A binder for this DUF2508 family protein from Syntrophomonadaceae had to suit a largely helical surface of mixed chemistry. Aliphatic and aromatic side chains, which favor burial, lay among arginines and glutamates, which are costly to take out of water without a polar partner.

Target sequence: MRIQKRIPRPAKNAMRARLEQVLQQYQQIDRLISQFQQETEPDEYRHFWEEVQRRNSELIQHISRYMVIACNR

Starting design, a 93-residue minibinder: DDDDDDDFIEILLMMMEFLIELAEEFKEDRRKSKDGDEEAEKKAERQFKEFIKKKQKLFKFVVELFAETHPDGDEVVEELERTFDKDMEKILQ

Predicted starting complex, target first:
């Protein structure tokens, strides 16, 4: 069983900066998904990218919540 | 707090599961579209490969962040990366 731990403040700041980079990459991926949707004619592929975009947004929300809870406290 | 570690692991699992599920769904969509326009199929495969490459790099970046911030992270990272690489290779073959 792991011992409870607190991440030191400097490590939390570094983690926040790294997670902000992750969120920036997800936002770039979101724009890429939107581009694919606009370029795609077959219905099944368009629906695929629509679902990918929805799930990508859910992941962004989870990462953002974790940043607030774990890094900003 | 113990919840912070569980939440981070949950994010890693969500990233992994989403990618595996999306790869399976794309494979099924390609199967349904096999009789379609060859140019459209090549475009879809190129788009998917580009997307998956970016997501895989991002997943590994987040896994390395976990390893750097967790006392026994190297062991967890090795298992997660091994499982993820194996599952994705199987799906994308």
């Amino acid at each position: 069983m792991r011992i409870q731990k607190r991440i030191p403040r400097p490590a939390k700041n570094a983690m926040r900066a790294r997670l902000e980079q992750v969120l920036q990459q997800y936002q770039q991926i979101d724009r890429l998904i939107s581009q694919f949707q606009q370029e795609t004619e077959p219905d099944e592929y368009r629906h695929f990218w629509e679902e990918v975009q929805r799930r990508n947004s859910e992941l962004i929300q989870h990462i953002s919540r974790y940043m607030v809870i774990a890094c900003n406290r | 707090d113990d919840d912070d570690d569980d939440d981070f692991i949950e994010i890693l699992l969500m990233m992994m599961e989403f990618l595996i599920e999306l790869a399976e769904e794309f494979k099924e969509d390609r199967r349904k579209s096999k009789d379609g326009d060859e140019e459209a199929e090549k475009k879809a495969e190129r788009q998917f490969k580009e997307f998956i490459k970016k997501k895989q790099k991002l997943f590994k970046f987040v896994v390395e962040l976990f390893a750097e911030t967790h006392p026994d992270g190297d062991e967890v990272v090795e298992e997660l990366e091994r499982t993820f690489d194996k599952d994705m290779e199987k799906i994308l073959q």

All structures and outcomes here reflect how a structure prediction model saw the interface, and none came from the laboratory. The binder met the target mainly through its first two helices. A script chose the mutations, all in the binder, and each variant was built on and compared with the best design so far.

## Variant 1: L22N and A40E

Binder L22, in helix 1, packed against target F48 and V52, while A40, in helix 2, rested on target P42. With L22N and A40E, the variant ranked better and became the best design so far.

N22 gave up the nonpolar contacts for a hydrogen bond to target R55. E40 kept the contact with P42, despite a like charge nearby at target E41. The new hydrogen bond may have helped, but neither mutation was tested alone.

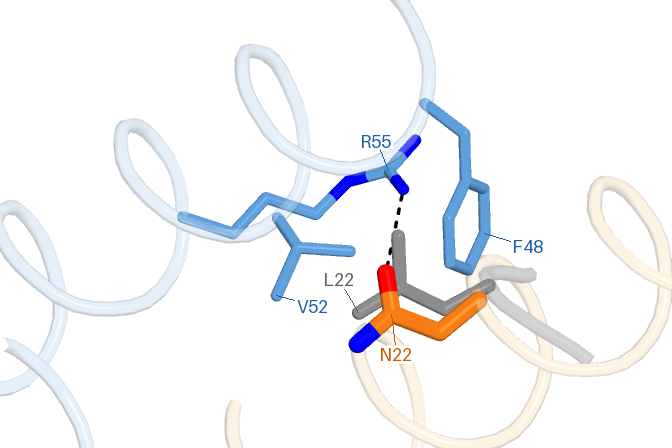
L22N with target F48, V52 and R55; in the close-ups, the old side chain is gray, the new one orange and the target's residues blue. Here and below, any dashes link polar atoms that lie close in one sampled model; the text follows the consensus of the predictions, so the two can differ.

## Variant 2: M14W, N22I and R30M

M14W, N22I and R30M all fell in helix 1, where M14 touched target E58, L59 and H62, N22 bonded to target R55, and R30 lay against target Y45. The combination was expected to reduce affinity and was dropped.

W14 and M30 kept the same partners, and I22 returned to target F48 and V52 at the expense of the hydrogen bond. Binder F18 and F26 also lost packing, suggesting that the new side chains disturbed the seating of the helix.

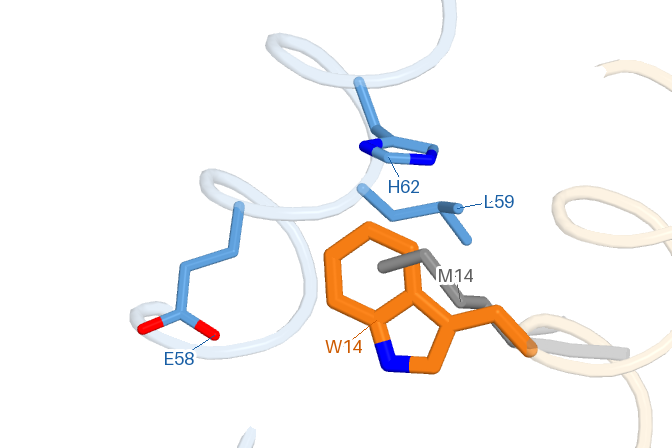
M14W with target E58, L59 and H62.

## Variant 3: S33R, E40V and F51R

This variant combined S33R, E40V and F51R. S33 only grazed target E44 and Y45, E40 sat by target P42 and E41, and F51, in helix 2, packed among target I29, I33, W49 and V52. It ranked far worse.

No reliable binding arrangement emerged. F51R was the likeliest cause, since it put a charge into a hydrophobic cluster, although the other mutations could have contributed.

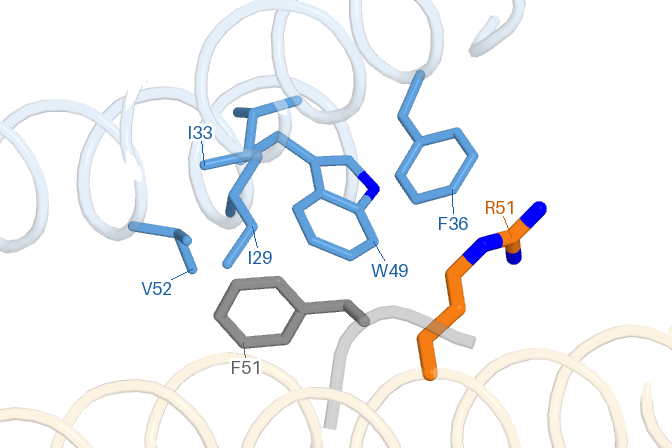
F51R, with the variant laid onto the earlier pose, beside target I29, I33, F36, W49 and V52.

## Variant 4: D4T and F61L

D4T changed a helix 1 residue touching target A70, and F61L a helix 2 ring lying against target R18 and V22. The pair was predicted to be harmless, but brought no gain and was not kept.

T4 still touched A70, whereas L61 only brushed target R18 and Q25. The packing of the phenyl ring thus appeared dispensable.

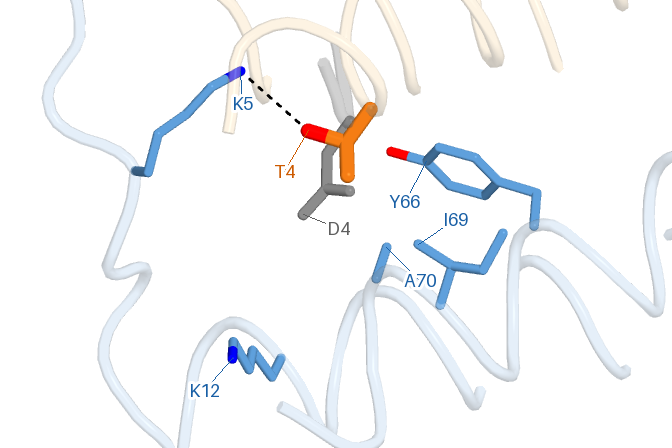
D4T with target K5, K12, Y66, I69 and A70.

## Variant 5: S33I and F51Q

S33I and F51Q revisited the serine near target E44 and Y45 and the phenylalanine among target I29, I33, W49 and V52. The result ranked far below the best design so far.

The complex could not be modelled with confidence. Glutamine is neutral, so the trouble at position 51 may have been the loss of a large nonpolar ring, beyond any effect of charge. However, position 33 had changed alongside it both times.

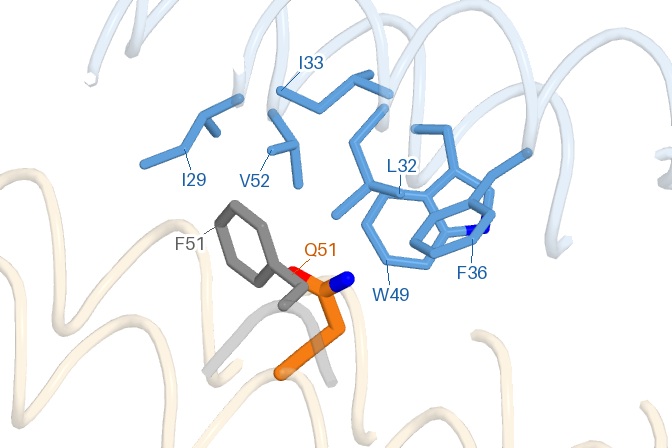
F51Q, with the variant superposed on the earlier pose, among target I29, L32, I33, F36, W49 and V52.

## Variant 6: I11P, A44G and K55E

Binder I11 packed on target I63 and Y66, and A44 on target Y45. Binder K55 lay along target Y26 and I29 and hydrogen-bonded to N56. Introducing I11P, A44G and K55E was predicted to be harmful.

P11 retained only Y66, G44 had no consistent partner, and E55 retained only I29. A few contacts formed elsewhere, but proline and glycine both tend to destabilize helices, which probably compounded the direct losses.

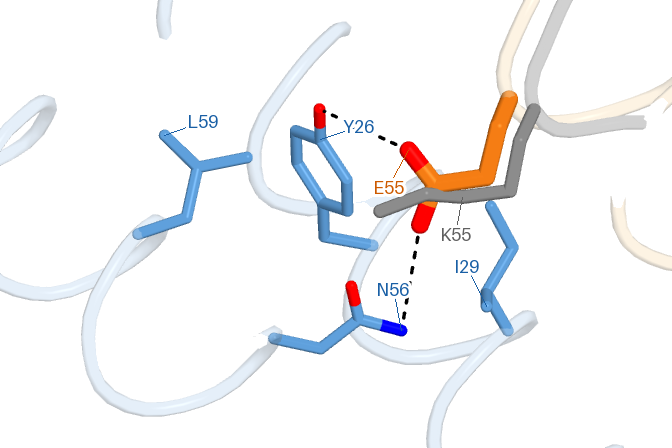
K55E with target Y26, I29, N56 and L59.

## Variant 7: E10A, R30Y and V62N

E10A replaced a residue with no regular target contact, R30Y one that touched target Y45, and V62N a helix 2 valine resting on target V22. Together they were expected to reduce affinity sharply.

The binder's placement became uncertain. V62N plausibly mattered by setting a polar amide against a nonpolar side chain, though a bulky ring at position 30 could also have interfered.

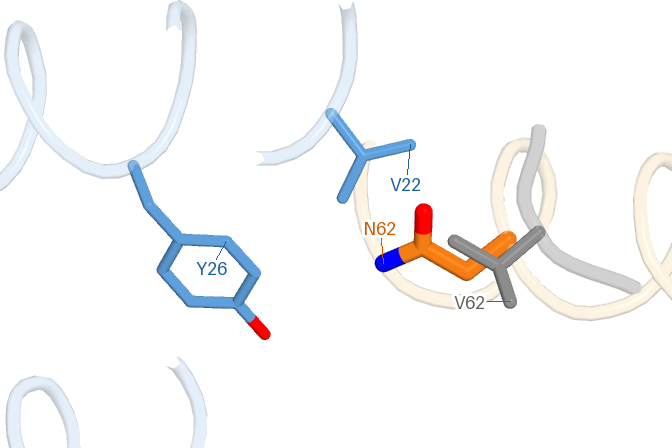
V62N, with the variant laid onto the earlier pose, near target V22 and Y26.

## Variant 8: E25D and F26L

In helix 1, E25 packed on target F48 and formed a salt bridge with R55, while F26 contacted target Y45 and F48. The substitutions E25D and F26L preserved charge and hydrophobicity, respectively. This variant ranked far worse.

It yielded no trustworthy pose. Leucine may have been a poor substitute for a flat ring against the target's aromatics, and aspartate favors helices less than glutamate does. The two effects could not be separated.

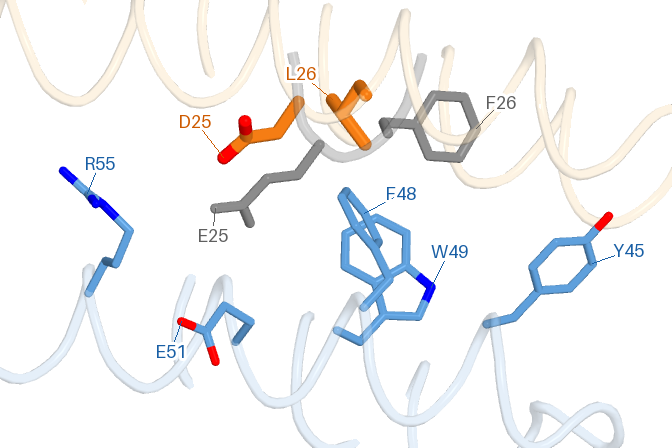
E25D and F26L with target Y45, F48, W49, E51 and R55.

## Variant 9: M15F, Q47L and L65R

Binder M15 touched target L59, Q47 packed on target F36 and hydrogen-bonded to E39, and L65 sat among target M15, R18 and L19. M15F, Q47L and L65R were predicted to be very harmful as a set.

With no dependable structure, the cause remained open. Leucine at 47 could not supply the hydrogen bond, and arginine at 65 would have brought a positive charge into a partly nonpolar patch beside target R18.

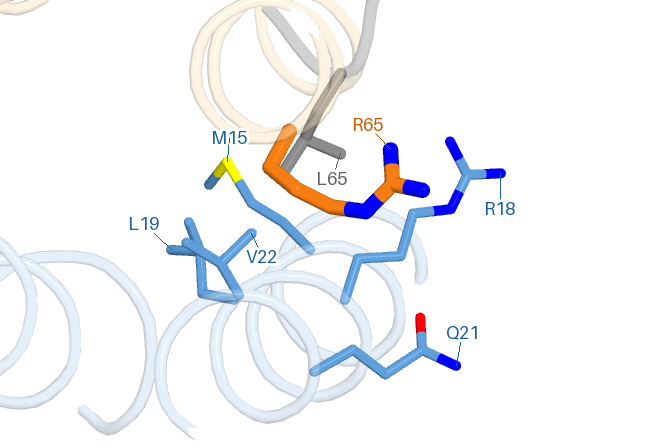
L65R, with the variant placed on the earlier pose, beside target M15, R18, L19, Q21 and V22.

## Variant 10: F8H, E21T and F61R

F8H altered a helix 1 ring packed on target M15 and Y66, E21T a salt-bridge partner of target R55, and F61R the ring over target R18 and V22. The ranking fell steeply.

The prediction settled on no clear arrangement. Since leucine had been tolerated at 61, lost packing there seemed a weaker explanation than repulsion from target R18. The more polar H8 and the missing acid at 21 were equally plausible contributors.

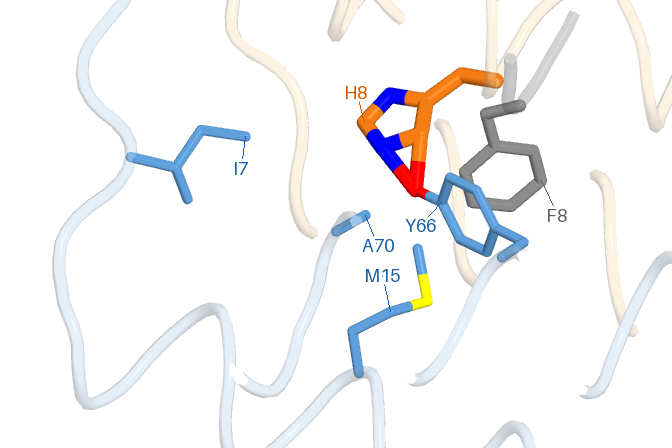
F8H with target I7, M15, Y66 and A70.

## Variant 11: F18V and E40D

Binder F18, in helix 1, spanned target R55, E58 and L59, and E40 lay on target P42 near E41. F18V with E40D left the ranking essentially unchanged, so neither was adopted.

V18 made only a glancing contact with R55, and D40 behaved like the glutamate. Binder N22 also lost its hydrogen bond to R55. Apparently neither that bond nor the ring at 18 was essential.

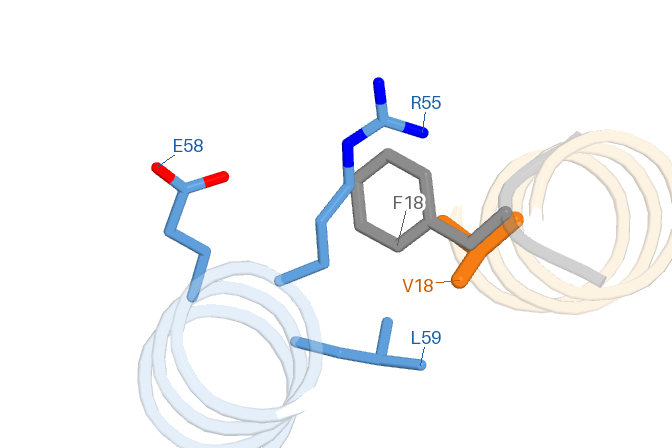
F18V with target R55, E58 and L59.

## Variant 12: F18N, E25R and D29A

F18N, E25R and D29A ran along helix 1. F18 had covered target R55, E58 and L59, E25 had contacted target F48 and paired with R55, and D29 had touched target Y45. The variant was expected to enhance affinity, and all three mutations were carried forward.

N18 touched only L59. R25 kept F48 and reached target E51, although it now lay near the like charge of R55. A29 packed on target E44 and Y45, which binder K32 and S33, respectively, also engaged. Removing an acid near E44 may have let this end of the helix settle closer, but no mutation could be credited individually.

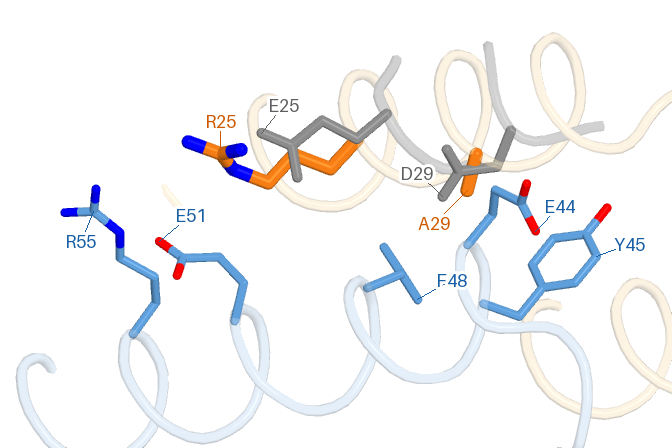
E25R and D29A with target E44, Y45, F48, E51 and R55.

## Variant 13: F61Y and H70F

F61Y added a hydroxyl to the ring on target R18 and V22. H70F changed a residue in the loop after helix 2 that had no stable target contact. Predicted to be helpful, the pair was retained in the new best design so far.

Y61 preserved the packing and hydrogen-bonded to target R18 and Q21. F70 packed on target I7 and M15, and neighboring binder T69 regained a contact with that methionine. Either mutation could have driven the gain, since each gave this end of the site a chemically matched partner.

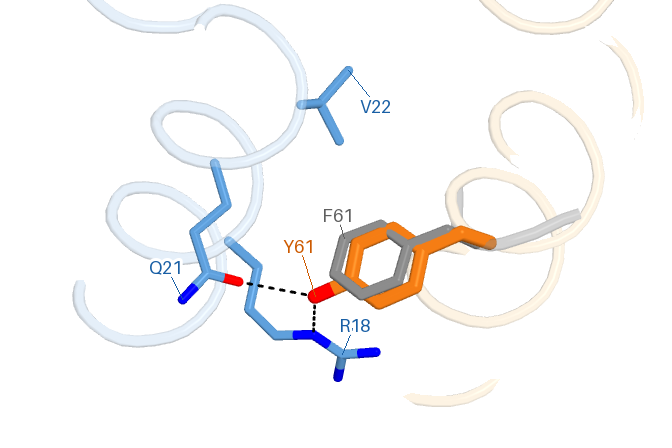
F61Y with target R18, Q21 and V22.

## Variant 14: F48A, K55L and T69V

In helix 2, binder F48 packed against the target's own F48, K55 touched target I29 and bonded to N56, and T69 contacted target I7 and M15. F48A, K55L and T69V produced a far worse ranking.

The binder adopted a different pose, with A48 just reaching target W49, L55 loosely near target I29, I33, V52 and N56, and V69 on target Y66. Losing an aromatic contact and a hydrogen bond may have removed what held helix 2 in register.

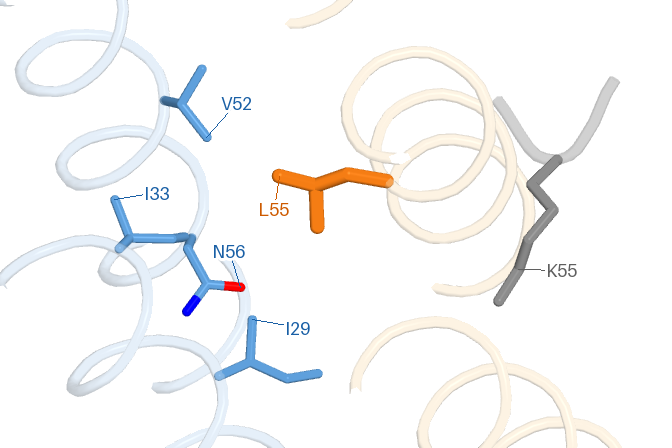
K55L, with the old binder laid onto the new pose, near target I29, I33, V52 and N56.

## Variant 15: F48A, K55L and T83E

F48A and K55L again replaced the partners of target F48 and of target I29 and N56. They were joined by T83E, at a helix 3 position with no lasting target contact. A large loss of affinity was predicted.

No credible pose was found. The two shared mutations were the probable source of both declines, although their separate roles remained unknown.

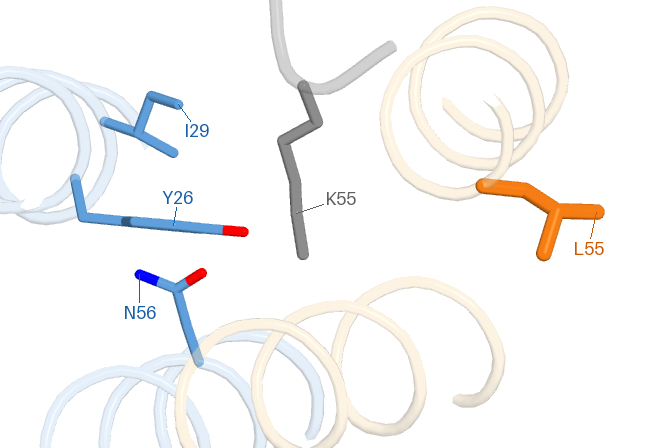
K55L, with the variant overlaid on the earlier pose, near target Y26, I29 and N56.

## Variant 16: R25S and K32R

R25S shortened a side chain that packed on target F48 and formed a salt bridge with E51, close to R55. K32R changed a helix 1 lysine touching target E44. The predicted effect was neutral, and the best design so far stood.

S25 kept only F48, R32 scarcely reached E44, and binder N22 recovered its hydrogen bond to R55. That bond and relief from repulsion may have offset the lost salt bridge.

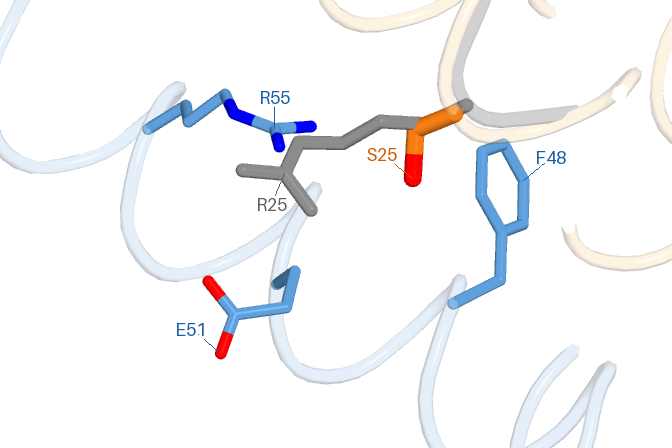
R25S with target F48, E51 and R55.

## The final design

Variant 13 was the best overall, carrying F18N, L22N, E25R, D29A, A40E, F61Y and H70F. It ranked far better than the starting design, and its interface was predicted with confidence.

Final sequence: DDDDDDDFIEILLMMMENLIENAERFKEARRKSKDGDEEEEKKAERQFKEFIKKKQKLFKYVVELFAETFPDGDEVVEELERTFDKDMEKILQ

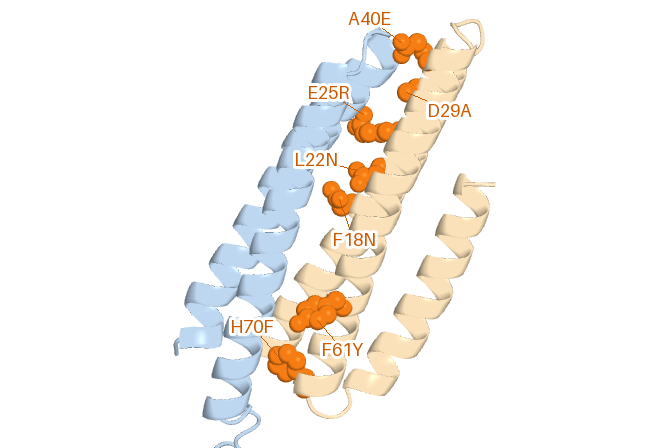
The whole final complex, with the target pale blue, the binder pale orange and side chains that differ from the start as orange spheres.

## What the predictions favored

Because mutations came in groups, the preferences at single positions were inferences. The predictions favored an aromatic and aliphatic core: binder F51 among target I29, I33, W49 and V52, binder F26 and F48 against target F48, and binder V62 and L65 on the patch around target L19 and V22. Binder F8 and I11 supplied nonpolar cover for target Y66.

Around that core, the best design kept polar partners, with binder K55 bonded to target N56, Q47 to target E39 and E21 to target R55. The improved variants added a small neutral residue at 29 near target E44, tyrosine at 61 for target R18 and Q21, and phenylalanine at 70 for target I7 and M15. Binder positions 18, 22 and 25 accepted polar side chains, and position 40 either acid.

The predictions argued against polar or charged residues at binder 51, 62 and 65, arginine facing target R18, smaller replacements for the rings at binder 26 and 48, and proline or glycine within the contacting helices.